The target was a recombinase family protein from Peribacillus, or possibly a single domain of it. The binding site lay along an exposed beta strand, together with the helices and loops on either side.

Target sequence: MLIKTVAIYNRISRDNNESEDVLLNHRTITKRLCESKSYKYKLYEEIESGGKFEERKVLLQLLKDIAQGLYDGLVVVELSRIARDNLYSQMIAKVLEENDVPIITPSRIFNLNDESDRFMFDVSLTFI

Starting binder, a miniprotein of 64 residues: MKAYVYKTKDGFWVIYFKDKDGFEYLGAIPAKLVDSVEHILNIARRILVSLGYDLREVEFIVNN

Structure prediction before any mutation:
Amino acid sequence: MLIKTVAIYNRISRDNNESEDVLLNHRTITKRLCESKSYKYKLYEEIESGGKFEERKVLLQLLKDIAQGLYDGLVVVELSRIARDNLYSQMIAKVLEENDVPIITPSRIFNLNDESDRFMFDVSLTFI
Amino acid sequence: MKAYVYKTKDGFWVIYFKDKDGFEYLGAIPAKLVDSVEHILNIARRILVSLGYDLREVEFIVNN
Repeated sequence: MLIKTVAIYNRISRDNNESEDVLLNHRTITKRLCESKSYKYKLYEEIESGGKFEERKVLLQLLKDIAQGLYDGLVVVELSRIARDNLYSQMIAKVLEENDVPIITPSRIFNLNDESDRFMFDVSLTFI
Repeated sequence: MKAYVYKTKDGFWVIYFKDKDGFEYLGAIPAKLVDSVEHILNIARRILVSLGYDLREVEFIVNN
């Protein structure tokens, strides 16, 4: 179970007062993490306009690419960046579990097929 | 290298490029947040610079 090729996903939302500087910072953090681990990576980014349930176009494309077997892992700065509501969080978890793709953050790696890690994922998204 | 900047039917500006080493970027911004083609091109330029590319080596392909 060696991680070699990963996707990086970075997201900001205008409704959260997040600027392009925040995206640049997240881009830097995730790129450096991948370089420190010698991961090959592809970068997926989106800016959301806000609203209640705006389509996450890049996230949906990323999930499709994961389901096609393109990546060994998914890199984010924190769990909250891959889900904003319960609908997307369950879809993400299902795709990652079915394809055995861990979530990689600067602090740790989450394997959603591990009950403890899945519990931590579920409670993290519940708390914002 | 080529950097693609195009507007989709579903209302997004997409920025896509792949460099000679195989690294890819895919980004999207709702078109309602983009004031002009110059605006999205400036965003694309800032992304490329932040990732370490020389803008003189980038050919922009723009479709709107």

The binder's third strand paired with the target strand running from Lys40 to Ile47. The binder's helix faced target Glu20, Arg27 and Lys31, while its Asp10 and Phe12 lay against target Lys57. All structures and outcomes here came from computer prediction, not from laboratory measurement. Each step was compared with the baseline, meaning the best design up to that point.

Step 1 changed binder Pro30 to Leu, which appeared to compromise predicted binding severely. Pro30 had rested against target Ser49 at the end of the pairing strand, and with leucine there the binder could not be placed reliably. A larger, greasy side chain may have fitted poorly beside this small polar residue. The edit was dropped.

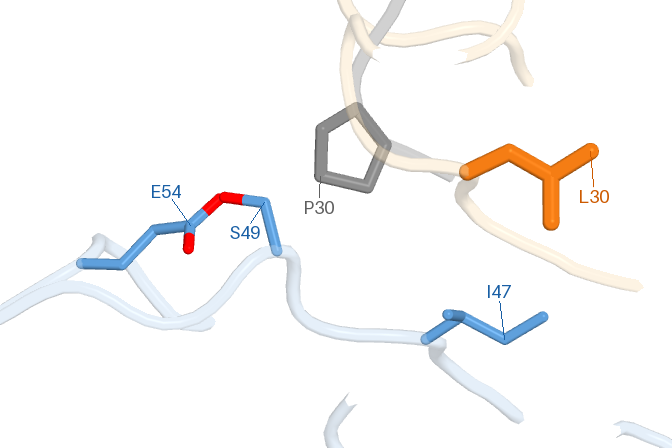
Pro30 to Leu, overlaid on the earlier pose near target Ile47, Ser49 and Glu54, with the old side chain gray, the new one orange and the target's residues blue. The close-ups each come from a single predicted structure, whose polar contacts are dashed; the text counts only contacts that most of the models share.

Step 2 combined Glu24 to Arg with Leu33 to Ala, and in silico the pair lowered affinity sharply. Binder Glu24 had formed a salt bridge with target Lys42 and a backbone hydrogen bond with Leu43, while binder Leu33 had leaned on target Arg14 and Ser49. No dependable complex emerged. Either the charge reversal or the loss of bulk could have been responsible, and neither edit was kept.

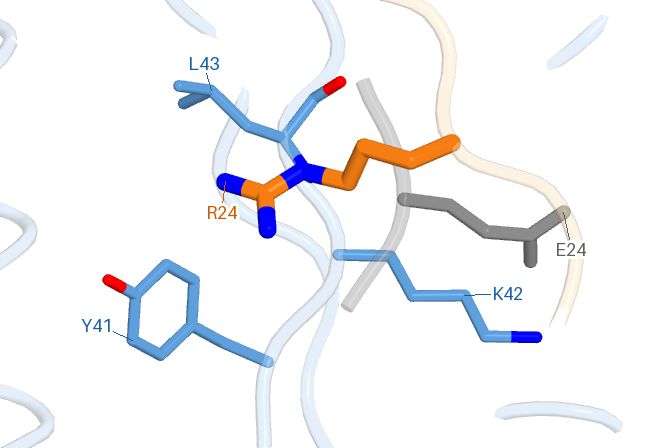
Glu24 to Arg, overlaid on the earlier pose beside target Tyr41, Lys42 and Leu43.

Step 3 took Ile43 to Arg, which seemed highly unfavorable to predicted binding when placed in the baseline. This residue of the binder's helix had only grazed target Glu20, yet the variant had no trustworthy pose. So faint a contact did not explain the loss. The baseline stood.

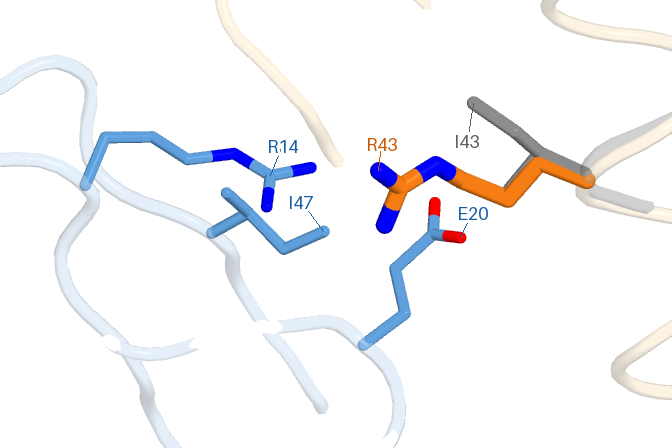
Ile43 to Arg, overlaid on the earlier pose near target Arg14, Glu20 and Ile47.

Step 4 made Glu24 to Arg on its own, and modelled binding appeared to suffer badly. Again the binder found no settled position, so this edit was enough to do the damage without Leu33 to Ala. The likely reason was electrostatic: an acid paired with target Lys42 had become a base that would repel it. Glu24 stayed.

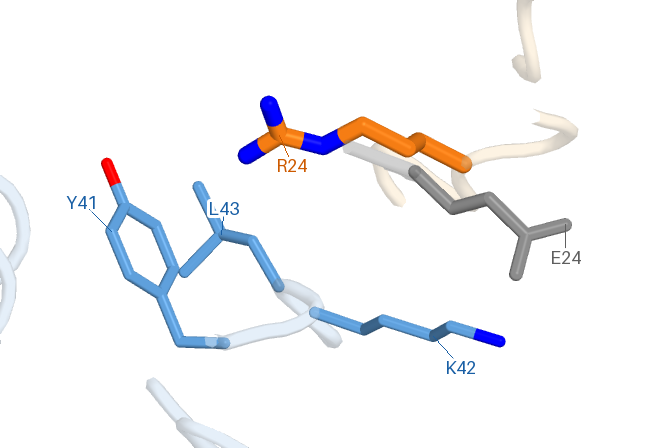
Glu24 to Arg, overlaid on the earlier pose with target Tyr41, Lys42 and Leu43 drawn.

Step 5 paired Thr8 to Val with Tyr25 to Glu, and computed affinity fell steeply. Binder Thr8 had merely brushed target Lys57, but Tyr25 had lain across target Leu43 and Glu45 and hydrogen-bonded to the latter. The variant could not be docked with confidence. Replacing that ring with an acid next to another acid was a plausible cause, although the two edits were not separated. Both were discarded.

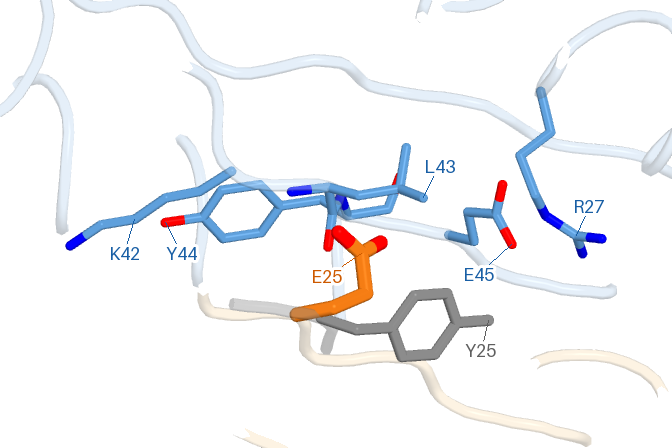
Tyr25 to Glu, overlaid on the earlier pose among target Arg27, Lys42, Leu43, Tyr44 and Glu45.

Step 6 changed Pro30 to Asp, which seemed inconsequential for predicted binding. Aspartate kept the contact with target Ser49, added a hydrogen bond to it, and made a backbone hydrogen bond with target Ile47. Binder Phe12 and Leu33 also picked up packing, but Lys32 lost its hold on Ser49, so gains and losses may have cancelled. Proline itself was evidently dispensable, which pointed to leucine's bulk or greasiness as the earlier problem. The baseline kept Pro30.

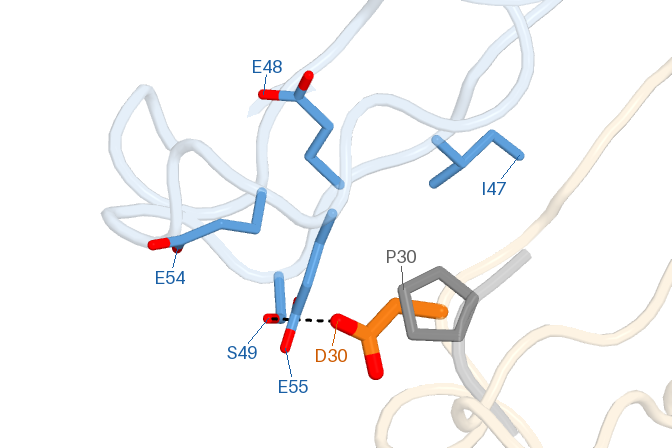
Pro30 to Asp, shown with target Ile47, Glu48, Ser49, Glu54 and Glu55.

Step 7 turned Glu24 to Lys, which appeared to weaken predicted binding drastically. As with arginine, no credible pose remained. A second basic residue giving the same result supported the inference that positive charge was unwelcome opposite target Lys42. The edit was set aside.

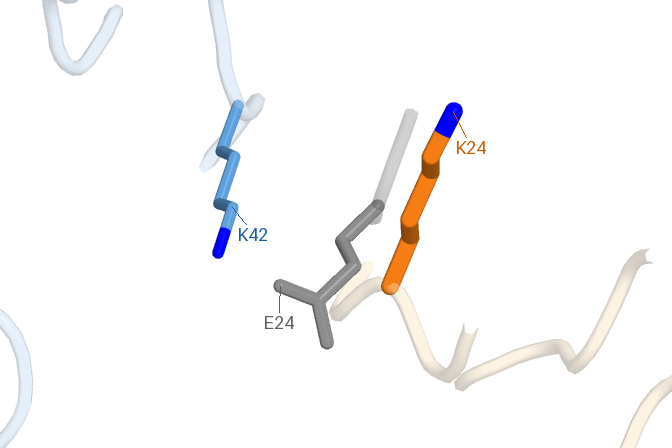
Glu24 to Lys, overlaid on the earlier pose next to target Lys42.

Step 8 changed Phe12 to Tyr, and in silico this raised affinity greatly. The ring, on the binder's second strand, still lay against target Lys57, but it now also packed on Glu55 and hydrogen-bonded to that residue's backbone. The added hydroxyl probably supplied a polar anchor at little cost in shape. Binder Asp10 no longer sat close to the like charge of Glu55, while Lys32 lost its packing on target Ser49. Tyr12 entered the baseline.

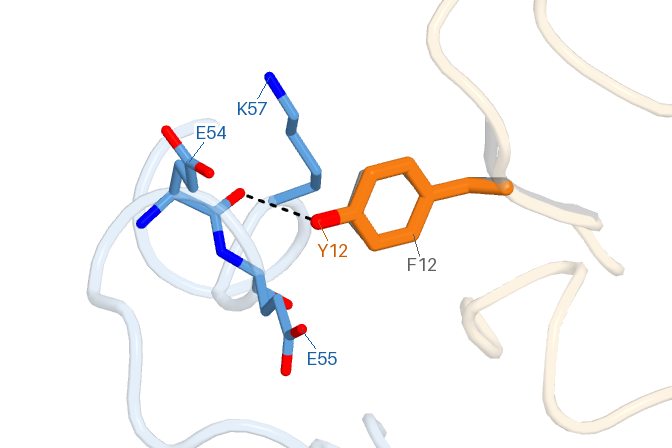
Phe12 to Tyr, shown with target Glu54, Glu55 and Lys57.

Step 9 took Phe23 to Asn, which seemed strongly favorable to modelled binding. At the start of the binder's pairing strand, phenylalanine had simply rested on target Tyr41. Asparagine kept that contact and added a hydrogen bond to the Tyr41 backbone. Binder Glu24 also gained a backbone hydrogen bond with Tyr41, and Leu26 came against target Lys42. The smaller, polar residue apparently let the two strands pair over a longer stretch. Asn23 was carried forward.

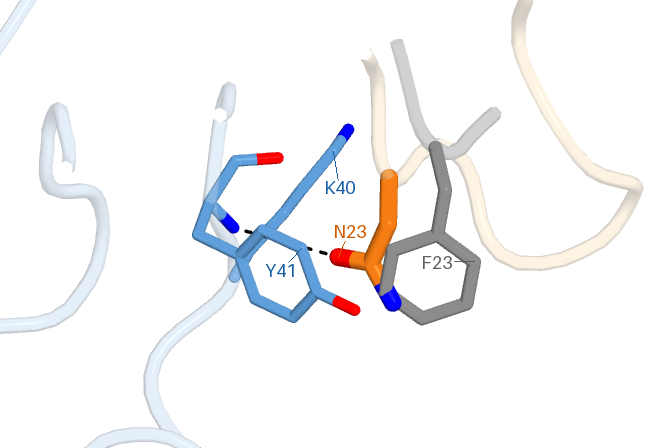
Phe23 to Asn, shown with target Lys40 and Tyr41.

Step 10 changed Asn42 to Asp and appeared neutral for predicted binding. Neither residue at this position in the binder's helix made lasting contact with the target, so the new charge presumably had nothing to attract or repel. The baseline was unchanged.

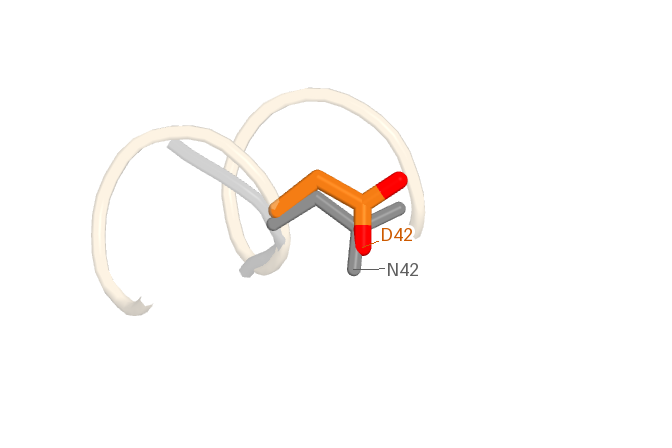
Asn42 to Asp, with no target residue near enough to be drawn.

Step 11 combined Tyr12 to Glu with Glu24 to Phe, and computed affinity dropped a long way. Glu12 only skimmed target Glu55 and Lys57, where the ring had packed on the lysine. Phe24 lay on target Lys42 and Tyr44 and kept the backbone bond to Leu43, but not the one to Tyr41. Binder Asn23 also let go of Tyr41, and Leu26 of Lys42. Both regions seemed to have loosened, so neither edit could take the blame alone, and neither was kept.

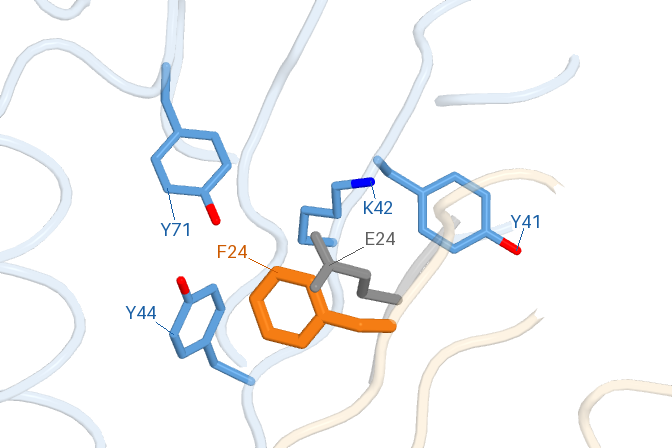
Glu24 to Phe, shown with target Tyr41, Lys42, Tyr44 and Tyr71.

Step 12 made Tyr16 to Asn and Asp21 to Glu, which together seemed to matter little to predicted binding. Binder Tyr16 had been in glancing contact with target Lys42, and asparagine had no regular partner. Binder Asp21 had scarcely reached target Lys40, whereas Glu21 hydrogen-bonded to it through the backbone. These were probably minor changes at the rim of the interface, and they were not adopted.

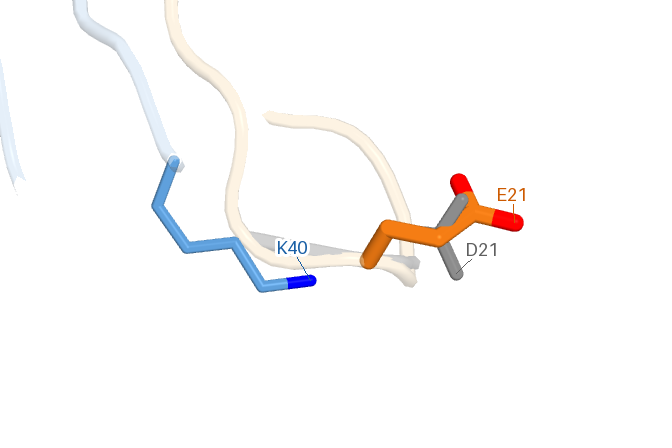
Asp21 to Glu, shown with target Lys40.

Step 13 changed Tyr12 to Trp, which appeared to compromise modelled binding heavily. Tryptophan packed on target Glu55 and Lys57, while binder Lys32 lost its hydrogen bond to target Ser49. The contacts alone hardly explained so large a fall. The bigger ring may have fitted less well, and it lacked the hydroxyl that had reached the Glu55 backbone in some models. Tyr12 remained.

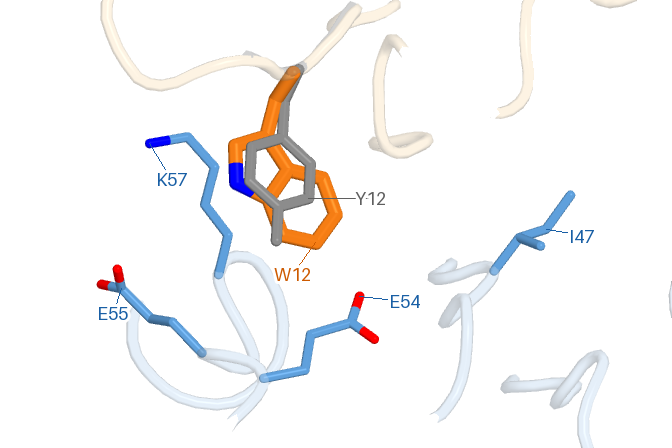
Tyr12 to Trp, shown with target Ile47, Glu54, Glu55 and Lys57.

Step 14 took Leu26 to Glu, and in silico affinity was much reduced. Leu26 sat in the middle of the binder's pairing strand, its backbone bonded to target Leu43 and Glu45 and its side chain lying on Lys42 and Tyr44. With glutamate, the binder's placement became uncertain. Even with a lysine nearby, this spot probably needed a nonpolar side chain to cover the tyrosine and shield the backbone bonds from water. The edit was dropped.

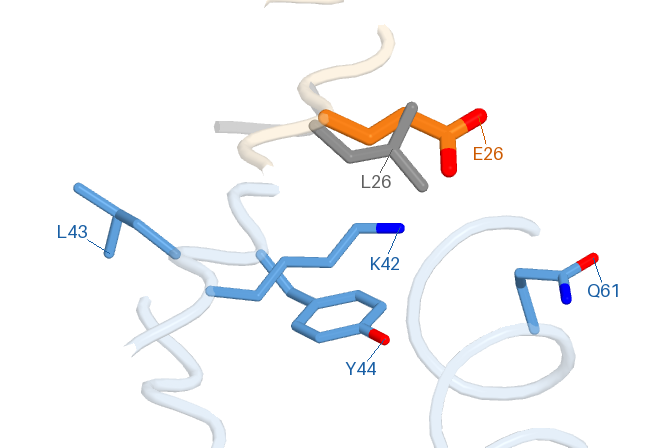
Leu26 to Glu, overlaid on the earlier pose among target Lys42, Leu43, Tyr44 and Gln61.

Step 15 paired Glu24 to Tyr with Leu51 to Phe, which seemed very unfavorable to predicted binding. Binder Glu24 had paired with the backbone of target Tyr41 and Leu43 and lain against Lys42. Leu51, on the binder's helix, had nestled among target Arg27, Lys31 and Leu43. No convincing complex was found. Losing the acid or crowding the leucine's niche could each have accounted for this, and both edits were left behind.

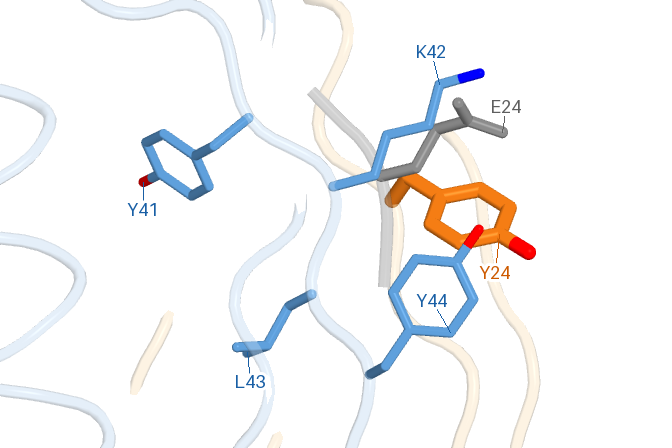
Glu24 to Tyr, shown with target Tyr41, Lys42, Leu43 and Tyr44.

Step 16 combined Lys32 to His with Ile43 to Arg, and the pair appeared to boost predicted binding. His32 only brushed target Ser49, to which lysine had hydrogen-bonded. Arg43 formed a salt bridge with target Glu20, though it also came near the like charge of Arg27. Binder Arg46 gave up its own bridge to Glu20, and binder Ile47 lost its packing on Arg27.

Ile43 to Arg alone had fared far worse in the starting design. Tyr12 and Asn23 may since have steadied the complex enough to accommodate it, or His32 may have contributed; the steps did not distinguish these possibilities. Both edits joined the baseline.

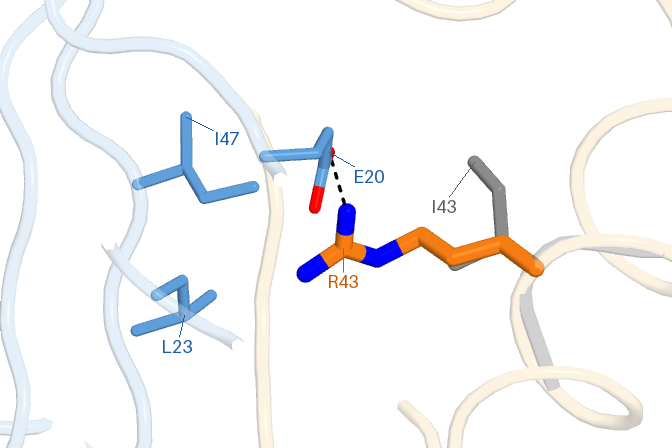
Ile43 to Arg, shown with target Glu20, Leu23 and Ile47.

Step 17 changed Ala28 to Leu, which lowered computed affinity. Alanine had made backbone hydrogen bonds with target Glu45 and Ile47. Leucine reached target Lys57 and Val58, but the bond to Ile47 disappeared, along with the packing of binder Ile29 on that residue and the bond from Tyr12 to the target Glu55 backbone. The extra bulk likely pried this end of the strand away, costing more than the new packing returned. Ala28 stayed.

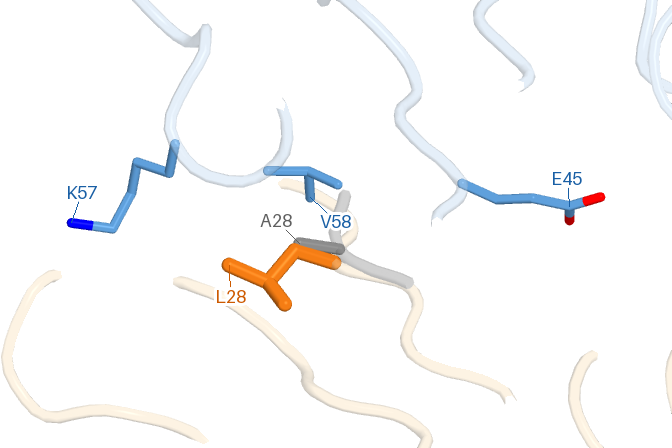
Ala28 to Leu, shown with target Glu45, Lys57 and Val58.

Step 18 took Gly27 to Arg, which seemed deeply unfavorable to modelled binding. Glycine, within the pairing strand, had lightly touched target Glu45 and Val58. Arginine found no stable partner, and the whole binder shifted, losing the Tyr12 bond to target Glu55 and the Glu24 salt bridge with target Lys42. The original arrangement probably had no room for a long side chain here. The edit was not kept.

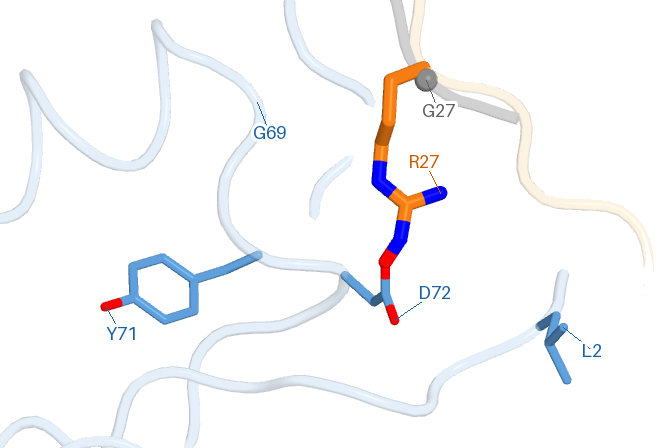
Gly27 to Arg, with the earlier binder overlaid on the new pose and target Leu2, Gly69, Tyr71 and Asp72 drawn.

The best design overall was the one from step 16, carrying Phe12 to Tyr, Phe23 to Asn, Lys32 to His and Ile43 to Arg. It was predicted to bind far better than the starting design, and its interface was modelled with confidence.

Final sequence: MKAYVYKTKDGYWVIYFKDKDGNEYLGAIPAHLVDSVEHILNRARRILVSLGYDLREVEFIVNN

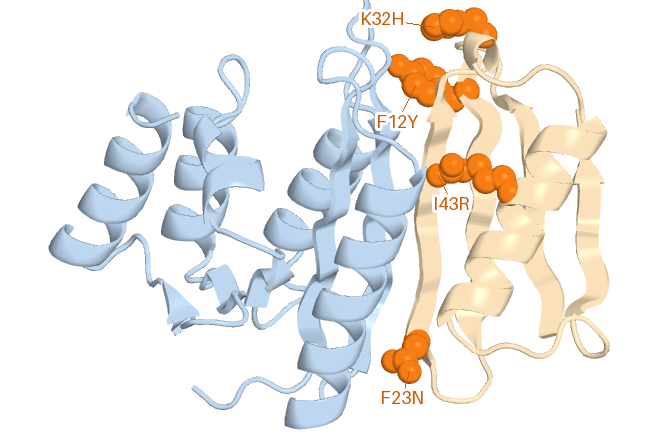
The whole final complex, with the target pale blue, the binder pale orange and the side chains that differ from the start as orange spheres.

For this target, the predictions favored a binder strand paired closely with the backbone from Tyr41 to Ile47. Along that strand, they favored a small polar asparagine at binder position 23, glutamate at 24 opposite target Lys42, nonpolar leucine at 26 over target Tyr44, and very small residues at 27 and 28. Tyr25 and Leu51 packed around target Leu43, although each was changed only alongside another edit. Beside the strand, tyrosine suited position 12 better than phenylalanine or tryptophan, offering a ring for target Lys57 and a hydroxyl for the Glu55 backbone. Arginine at 43 could reach target Glu20, but it was favored only in a design that also held Tyr12, Asn23 and His32.

The predictions argued against positive charge at binder position 24, an acid at 26, and leucine at 30, where proline and aspartate did about equally well. Above all, they favored side chains that let the two backbones stay together, and disfavored bulk that pushed them apart even when it made new contacts.